Nanobody design against the copper chaperone PCu(A)C

The starting design is a 112-residue nanobody (VHH) that modelling cannot place with any certainty on its target, the copper chaperone PCu(A)C from Povalibacter sp. The structures here are computed, so every effect on binding is a prediction, not a measurement.

Target sequence, possibly a single domain of the protein: MKPRRSLLMAALALIALHGCGQAQGPSVTVRDAWSPAAPPGAAVVAIYGELIADRDDVLIRIRTPAADRVELHATSEENGMMKMRPVTRLELKAGTPVQLAPGGMHLMVMGLHEPIAAGGEIPVTFEFEHAGKIAVSARVNAPQ

Starting nanobody: EVQLVESGGGLVQAGGSLRLSCVASGIDFGGLPIAWYRQPPGNERDWVATIVDTEGLYADSVKGRFTVSRDNAKNTLYLQMNSLEPEDTATYYCWDIQNDIWGQGTLVTVSS

Predicted complex (target, then binder):
Amino acid sequence: MKPRRSLLMAALALIALHGCGQAQGPSVTVRDAWSPAAPPGAAVVAIYGELIADRDDVLIRIRTPAADRVELHATSEENGMMKMRPVTRLELKAGTPVQLAPGGMHLMVMGLHEPIAAGGEIPVTFEFEHAGKIAVSARVNAPQ
Amino acid sequence: EVQLVESGGGLVQAGGSLRLSCVASGIDFGGLPIAWYRQPPGNERDWVATIVDTEGLYADSVKGRFTVSRDNAKNTLYLQMNSLEPEDTATYYCWDIQNDIWGQGTLVTVSS
């Protein structure tokens, strides 16, 4: 039995599994959601990731059962100073990814109910005007 | 470039008070989630308090004794520490959660 034939069949199967959400999935995809590690006892953590909409949409709410609340914040540079402001509505243009990244736009998870461990996950639900509720899990990275 | 510098640490007797400062450069602290952590000698860093917008969140061990606040005119975050106990002895750090930037710390020693 030759391993090359098995590898090709396995690869095709993996591609088919990944395509599940594209055929009948929601009109917004949240990709690569993650949180940096925080020292033990952290009550506030950040979540990053990428939002991609198939049609114009608006993010209007974010919630998690793991904490008291989640807020979307945006950072901009003005006169050499970074400024951060809450964002209550985030417009998504069809086909244009929105990055949630360190130093930029991000989620702040406030009032964590229990400690999060490296390698654990934070469940997050995004609510969009058109796409409705999209639930994902943000992976907590290992400490550096 | 974002930099955070803590100050205000020192030696104080139990029951005393100190006010720590965290001065930022390269970033406007207004609205940013900034945390205070402390590292007792020989131990790991422990969360103390976090400010988000105008709201302070506190660890149970310091609630009612410590208050976090900010002065936008000075781009400075404060930690007011009252009723200090020997167990509060640690190096205190401020942490910019979004950018994952730590200050270098300020040592607080509480003697009995």
């Amino acid at each position: 039995m030759k391993p090359r034939r098995s590898l090709l069949m396995a690869a095709l199967a993996l591609i088919a599994l990944h395509g599940c959400g594209q055929a009948q999935g929601p009109s917004v995809t949240v990709r690569d959601a993650w949180s940096p590690a925080a020292p033990p006892g952290a009550a506030v953590v950040a979540i990053y990731g990428e939002l991609i909409a198939d049609r114009d949409d608006v993010l209007i709410r974010i919630r998690t059962p793991a904490a008291d609340r989640v807020e979307l914040h945006a950072t901009s540079e003005e006169n050499g100073m970074m400024k951060m402001r809450p964002v209550t509505r985030l417009e998504l243009k069809a086909g244009t990814p929105v990055q949630l990244a360190p130093g930029g736009m991000h989620l702040m998870v406030m009032g964590l109910h229990e400690p999060i461990a490296a390698g654990g996950e934070i469940p997050v639900t995004f609510e969009f005007e058109h796409a409705g509720k999209i639930a994902v899990s943000a992976r907590v990275n290992a400490p550096q | 470039e974002v930099q955070l510098v803590e100050s205000g640490g020192g030696l104080v007797q139990a029951g005393g008070s100190l006010r720590l400062s965290c001065v930022a450069s390269g970033i406007d602290f207004g609205g940013l989630p900034i945390a205070w952590y402390r590292q007792p000698p020989g131990n790991e860093r422990d969360w103390v308090a976090t400010i988000v917008d105008t709201e302070g969140l506190y660890a149970d061990s310091v609630k009612g004794r410590f208050t976090v606040s900010r002065d936008n005119a000075k781009n400075t975050l404060y930690l007011q520490m009252n009723s200090l106990e020997p167990e509060d002895t640690a190096t205190y750090y401020c942490w910019d959660i979004q950018n994952d930037i730590w200050g270098q710390g300020t040592l607080v020693t509480v003697s009995s």

Residues are numbered sequentially along each chain, not by an antibody scheme. Each variant is built on the incumbent, the best design so far, and compared with it.

1. Q: What does Glu55Ser do in the nanobody's CDR2? A: It is predicted to be neutral, and the starting design remains the incumbent. The replacement trades a negative charge for a small hydroxyl group, but neither design settles on the target, so no contacts can be compared.

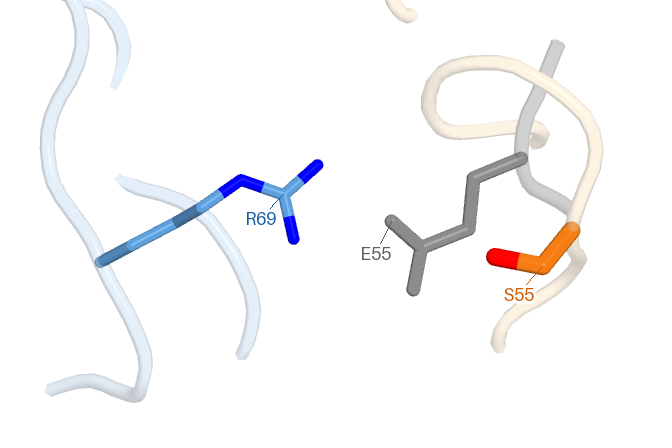
Glu55Ser near target Arg69, with the old side chain in gray, the new one in orange and the target in blue. The close-ups each come from a single predicted structure, whose polar contacts are dashed; only those that persist from model to model count as bonds in the text.

2. Q: How does Gly31Glu in CDR1 fare? A: The modelled interaction stays about the same, and the variant is dropped. Glutamate adds charge and restricts a flexible backbone, yet the nanobody's placement remains unresolved.

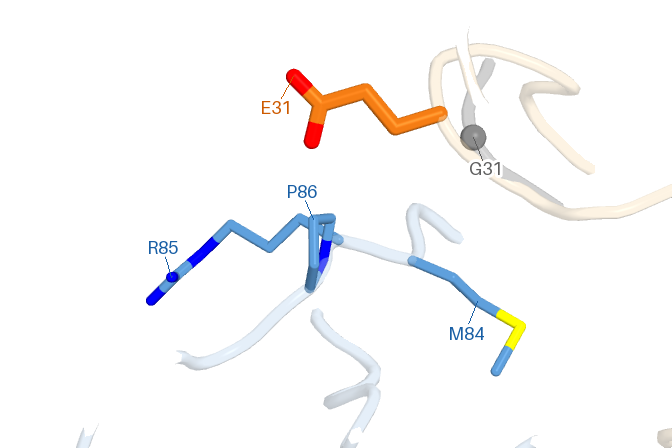
Gly31Glu with target Met84, Arg85 and Pro86.

3. Q: What follows from Thr50Phe in CDR2? A: This replacement is predicted to be deleterious and is not kept. An aromatic ring needs much more room than threonine, but without a reliable pose for either design, contacts cannot explain the loss.

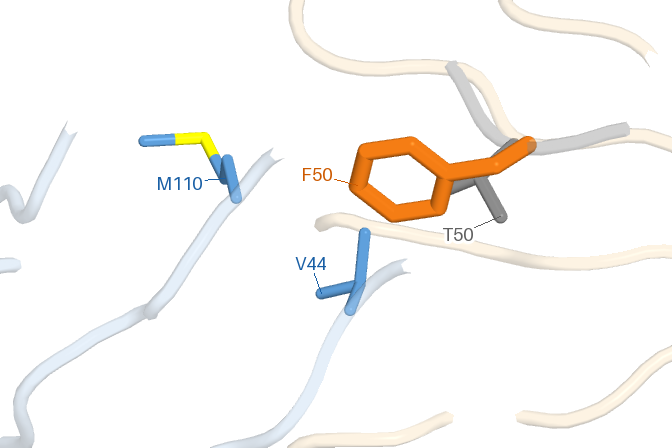
Thr50Phe with target Val44 and Met110.

4. Q: Does Gly26Asn in CDR1 change the prediction? A: Hardly, so the incumbent stays. Asparagine offers an amide for hydrogen bonding, but the nanobody still finds no definite position.

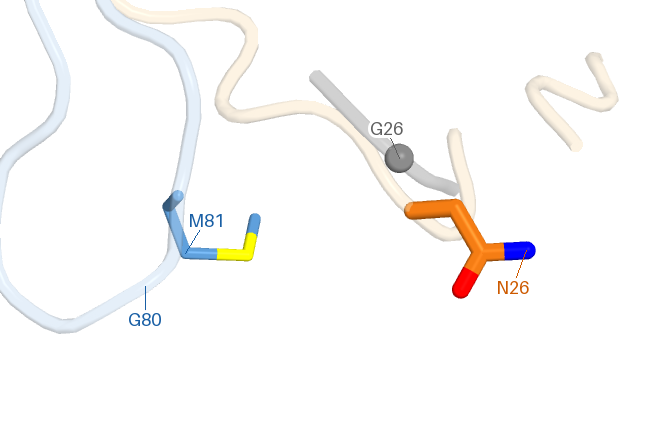
Gly26Asn with target Gly80 and Met81.

5. Q: What is the effect of Gly30Leu/Leu32Gln, both in CDR1? A: The pair is predicted to be neutral and is set aside. Where the incumbent has no dependable contacts, the variant rests Gln32 against target Met84 and grazes it with Leu30. Reaching this methionine does not appear to be enough.

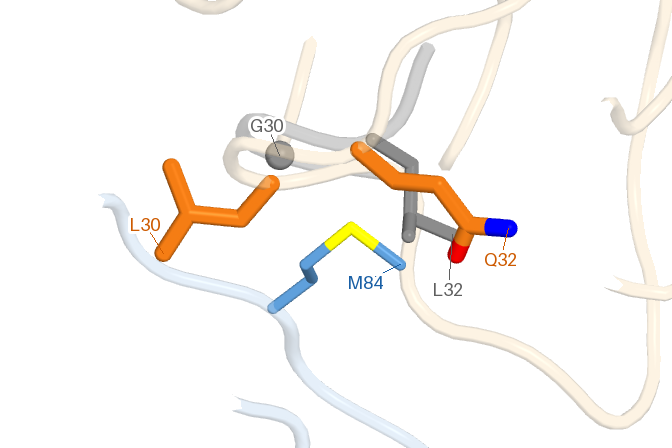
Gly30Leu/Leu32Gln with target Met84.

6. Q: What happens with Asp100Arg in CDR3? A: The modelled interaction gets much stronger, and this variant becomes the incumbent. The aspartate design has no settled pose, whereas Arg100 lies against target Pro36 and hydrogen-bonds to the backbone of Ala37. Arginine probably suits this site because its long hydrocarbon stem can cover a proline ring while its tip donates a hydrogen bond to a backbone carbonyl. Aspartate is short and, when charged, cannot donate one.

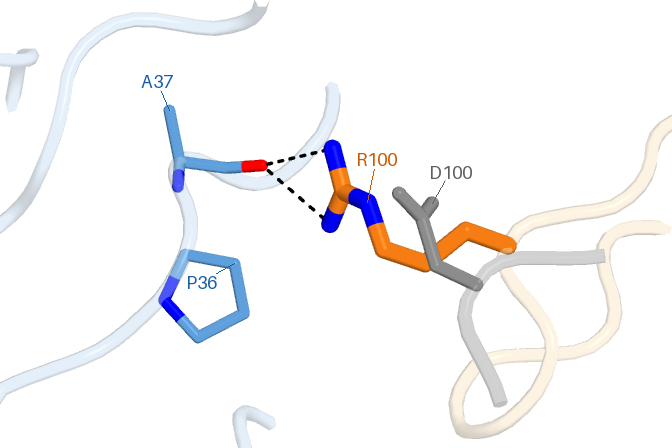
Asp100Arg with target Pro36 and Ala37.

7. Q: How does Gly30Arg in CDR1 compare? A: It is predicted to be deleterious and is discarded. Gly30 only brushes target Met84, while Arg30 brings a positive charge close to target Lys83. Nanobody Val52 also loses its packing against target Val44. Repulsion is a plausible cause, since uncharged leucine was tolerated here, although alongside another replacement and in a poorly placed design.

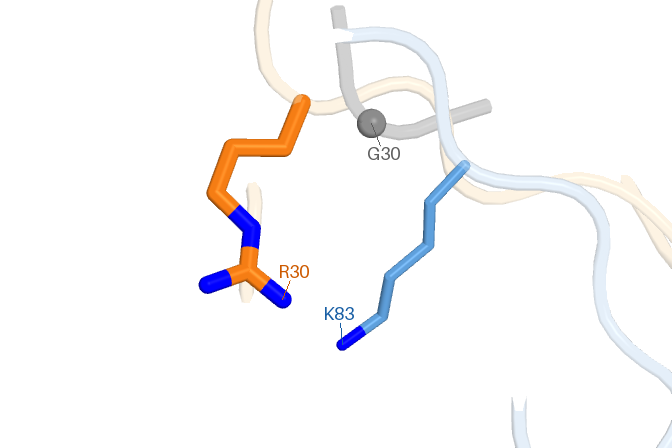
Gly30Arg with target Lys83.

8. Q: What comes of Pro33Ser/Thr50Asp, in CDR1 and CDR2 respectively? A: Predicted binding is little changed, and the incumbent stands. Pro33 nestles against target Met84 and Met108, which serine scarcely reaches, while Asp50 keeps threonine's contact with target Val44. Elsewhere, nanobody Asp28 gains packing against target Met82, Gly30 forms a backbone-to-backbone hydrogen bond with Met84, and Asp53 meets Pro86. These gains may offset the loss of the proline ring, but the two replacements cannot be judged separately.

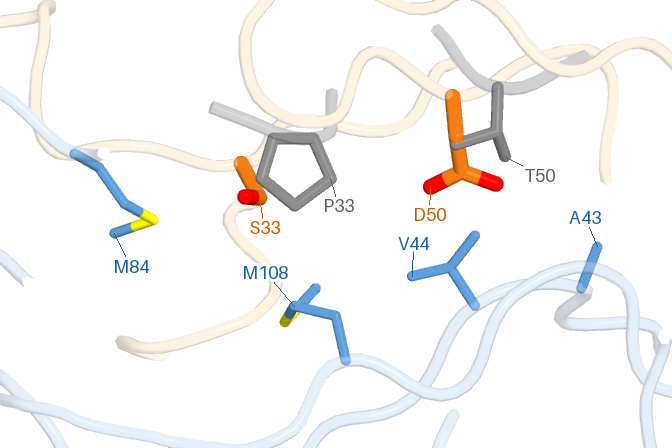
Pro33Ser/Thr50Asp with target Ala43, Val44, Met84 and Met108.

9. Q: What does Trp95Ile do at the base of CDR3? A: The modelled interaction gets far weaker, so tryptophan stays. Trp95 lies against target Pro39, and with isoleucine the nanobody no longer holds a reliable pose. Proline stacks well on aromatic faces, which suggests that this site needs a broad, flat ring and that hydrophobicity alone is insufficient.

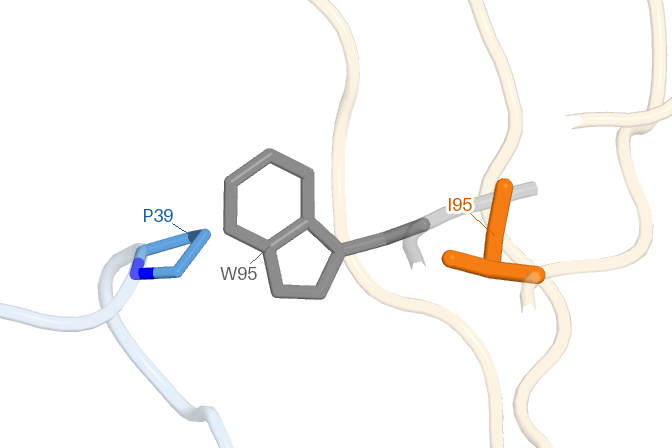
Trp95Ile with target Pro39.

10. Q: How does Val52Thr in CDR2 turn out? A: It is predicted to be neutral and is not adopted. Valine contacts target Val44 and Met110, while threonine, similar in shape but more polar, retains only Met110. Nanobody Ile27 gains packing against target Met82, and Asp28 forms a backbone-to-backbone hydrogen bond with it, but Asp53 approaches the like-charged target Glu71. Gains and losses seem to cancel.

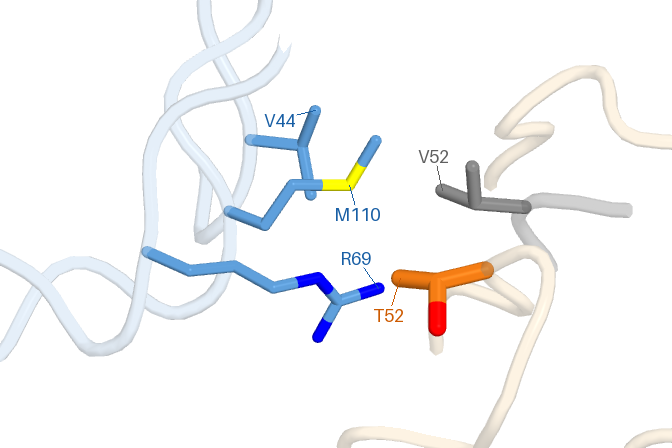
Val52Thr with target Val44, Arg69 and Met110.

11. Q: What is the result of Glu55Leu in CDR2? A: The modelled interaction gets weaker, and glutamate is retained. Glu55 forms a salt bridge with target Arg69, whereas leucine only skims Arg69 and Met110. Nanobody Val52 also slips off target Val44. Losing the charge pair is the likely cost. Serine may have been neutral here earlier because that design had no settled pose to support the bridge.

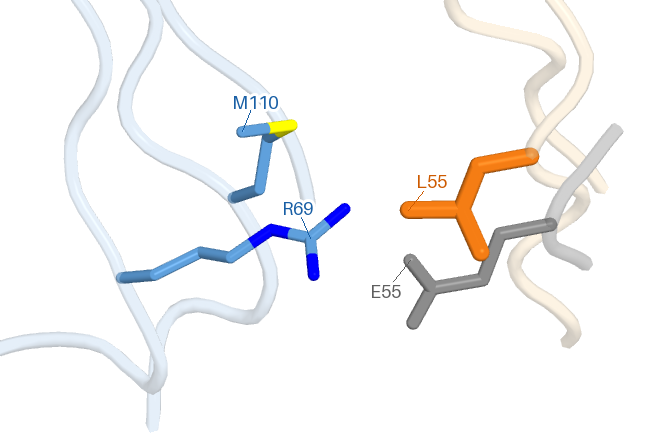
Glu55Leu with target Arg69 and Met110.

12. Q: What does Gln98Leu bring to CDR3? A: It is predicted to be beneficial, and the variant takes over as incumbent. Glutamine touches target His106 and hydrogen-bonds to it. Leucine gives up that bond, keeps the packing and also reaches Met108. Covering the nonpolar methionine is apparently worth more than the hydrogen bond, perhaps because an amide pays a price for leaving water.

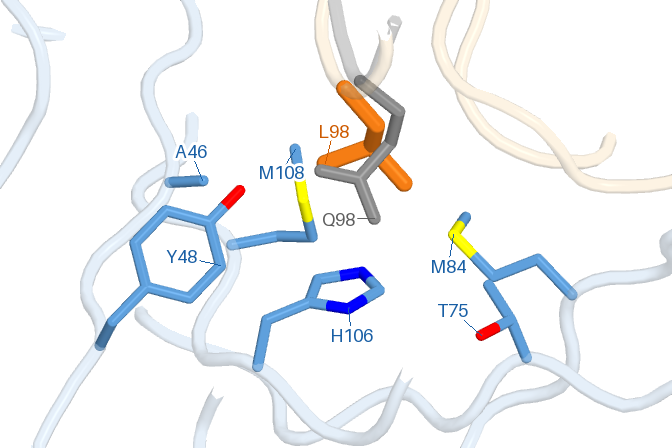
Gln98Leu with target residues including His106 and Met108.

13. Q: How does Arg100Tyr in CDR3 perform? A: Predicted binding gets weaker, so arginine stays. Arg100 has its contact with target Pro36 and its hydrogen bond to the Ala37 backbone. Tyrosine bonds to the backbone of both residues and lies against them and Pro143. These richer contacts do not explain the loss, though arginine's charge or flexibility may matter.

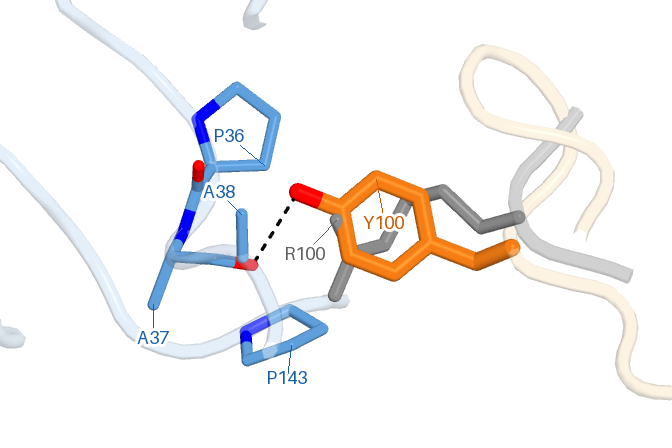
Arg100Tyr with target Pro36, Ala37, Ala38 and Pro143.

14. Q: What do the CDR1 replacements Ile27Val/Leu32Val do? A: Together they are predicted to be neutral, and neither is carried forward. Position 27 makes only glancing contact with target Met81 and Met82, before and after. Leu32 sits against target Met84, while the shorter valine just reaches Met82 and Met84. This part of the interface seems to tolerate slightly smaller nonpolar side chains.

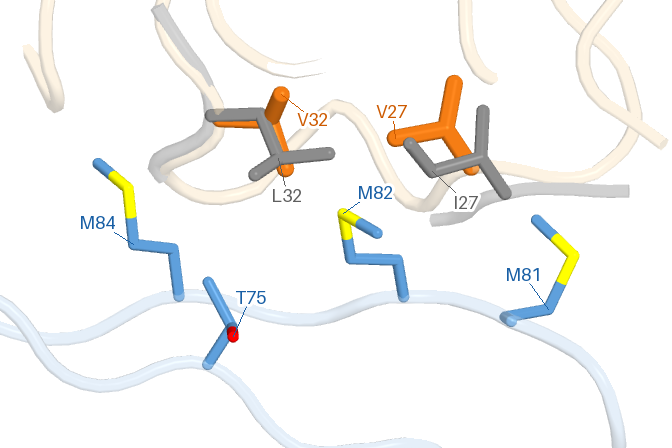
Ile27Val/Leu32Val with target Thr75, Met81, Met82 and Met84.

15. Q: What is the outcome of Leu57Trp/Ile97Val, in CDR2 and CDR3 respectively? A: The modelled interaction gets stronger, making this variant the incumbent. Leu57 is only loosely in touch with target Ala43, Val44 and Gly111. Tryptophan spreads over Arg69, Met110 and Gly111 and hydrogen-bonds to Asp68, as suits a large ring system bearing an NH donor. Val97 preserves isoleucine's contact with target Val44. The contacts change most at position 57, but no variant separates the replacements, so the gain belongs to the pair.

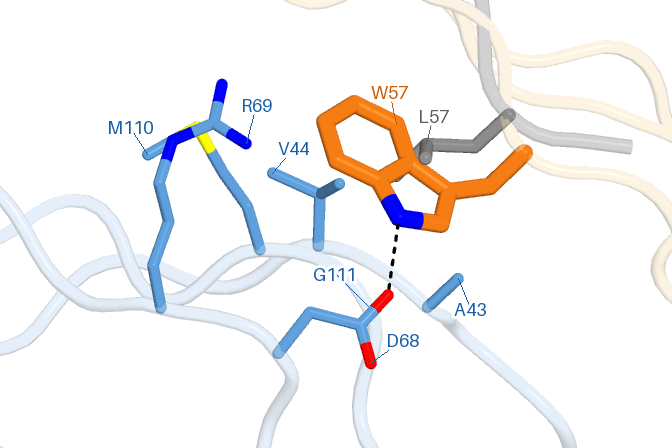
Leu57Trp with target residues including Asp68, Arg69, Met110 and Gly111.

The best design overall carries Leu57Trp/Ile97Val/Gln98Leu/Asp100Arg. It has a confidently modelled interface and is predicted to bind far better than the starting nanobody.

Final sequence: EVQLVESGGGLVQAGGSLRLSCVASGIDFGGLPIAWYRQPPGNERDWVATIVDTEGWYADSVKGRFTVSRDNAKNTLYLQMNSLEPEDTATYYCWDVLNRIWGQGTLVTVSS

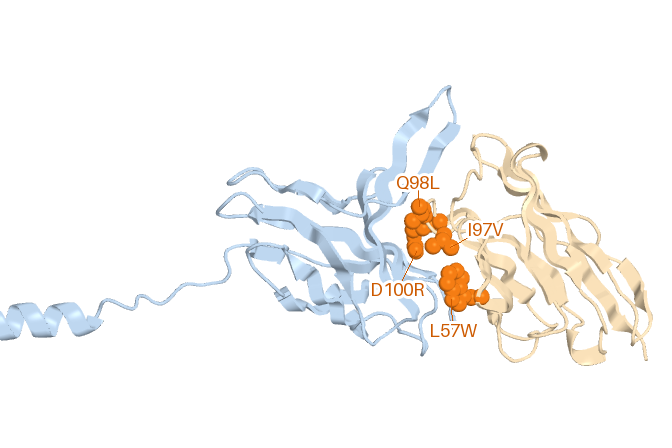
The final complex, with the target in pale blue, the nanobody in pale orange and the side chains that differ from the start as orange spheres.

For this target, the predictions favor aromatic side chains around the loop at Pro39. Nanobody Trp95 is the clearest requirement, and framework Tyr37 and Trp102 meet the same proline, with Tyr37 also hydrogen-bonding to its backbone. Framework Trp47 covers target Gly41 and Ala43. Beside target Pro36 and Ala37, arginine is preferred at nanobody position 100.

Across the target's strands, the models favor mostly nonpolar contacts: nanobody Leu98 against His106 and Met108, and compact Thr50, Val52 and Val97 around Val44. Near target Asp68 and Arg69, they favor Glu55 for its salt bridge and Trp57, as tested together with Val97. CDR1, where Asp28 meets target Met81 and Pro33 meets Met84 and Met108, looks more forgiving.

The predictions argue against swapping the ring at nanobody position 95 for an aliphatic side chain, aspartate or tyrosine at 100, leucine at 55, and a positive charge at 30 next to target Lys83. Phenylalanine at 50 is also disfavored, although it was tested only before the nanobody had a settled pose.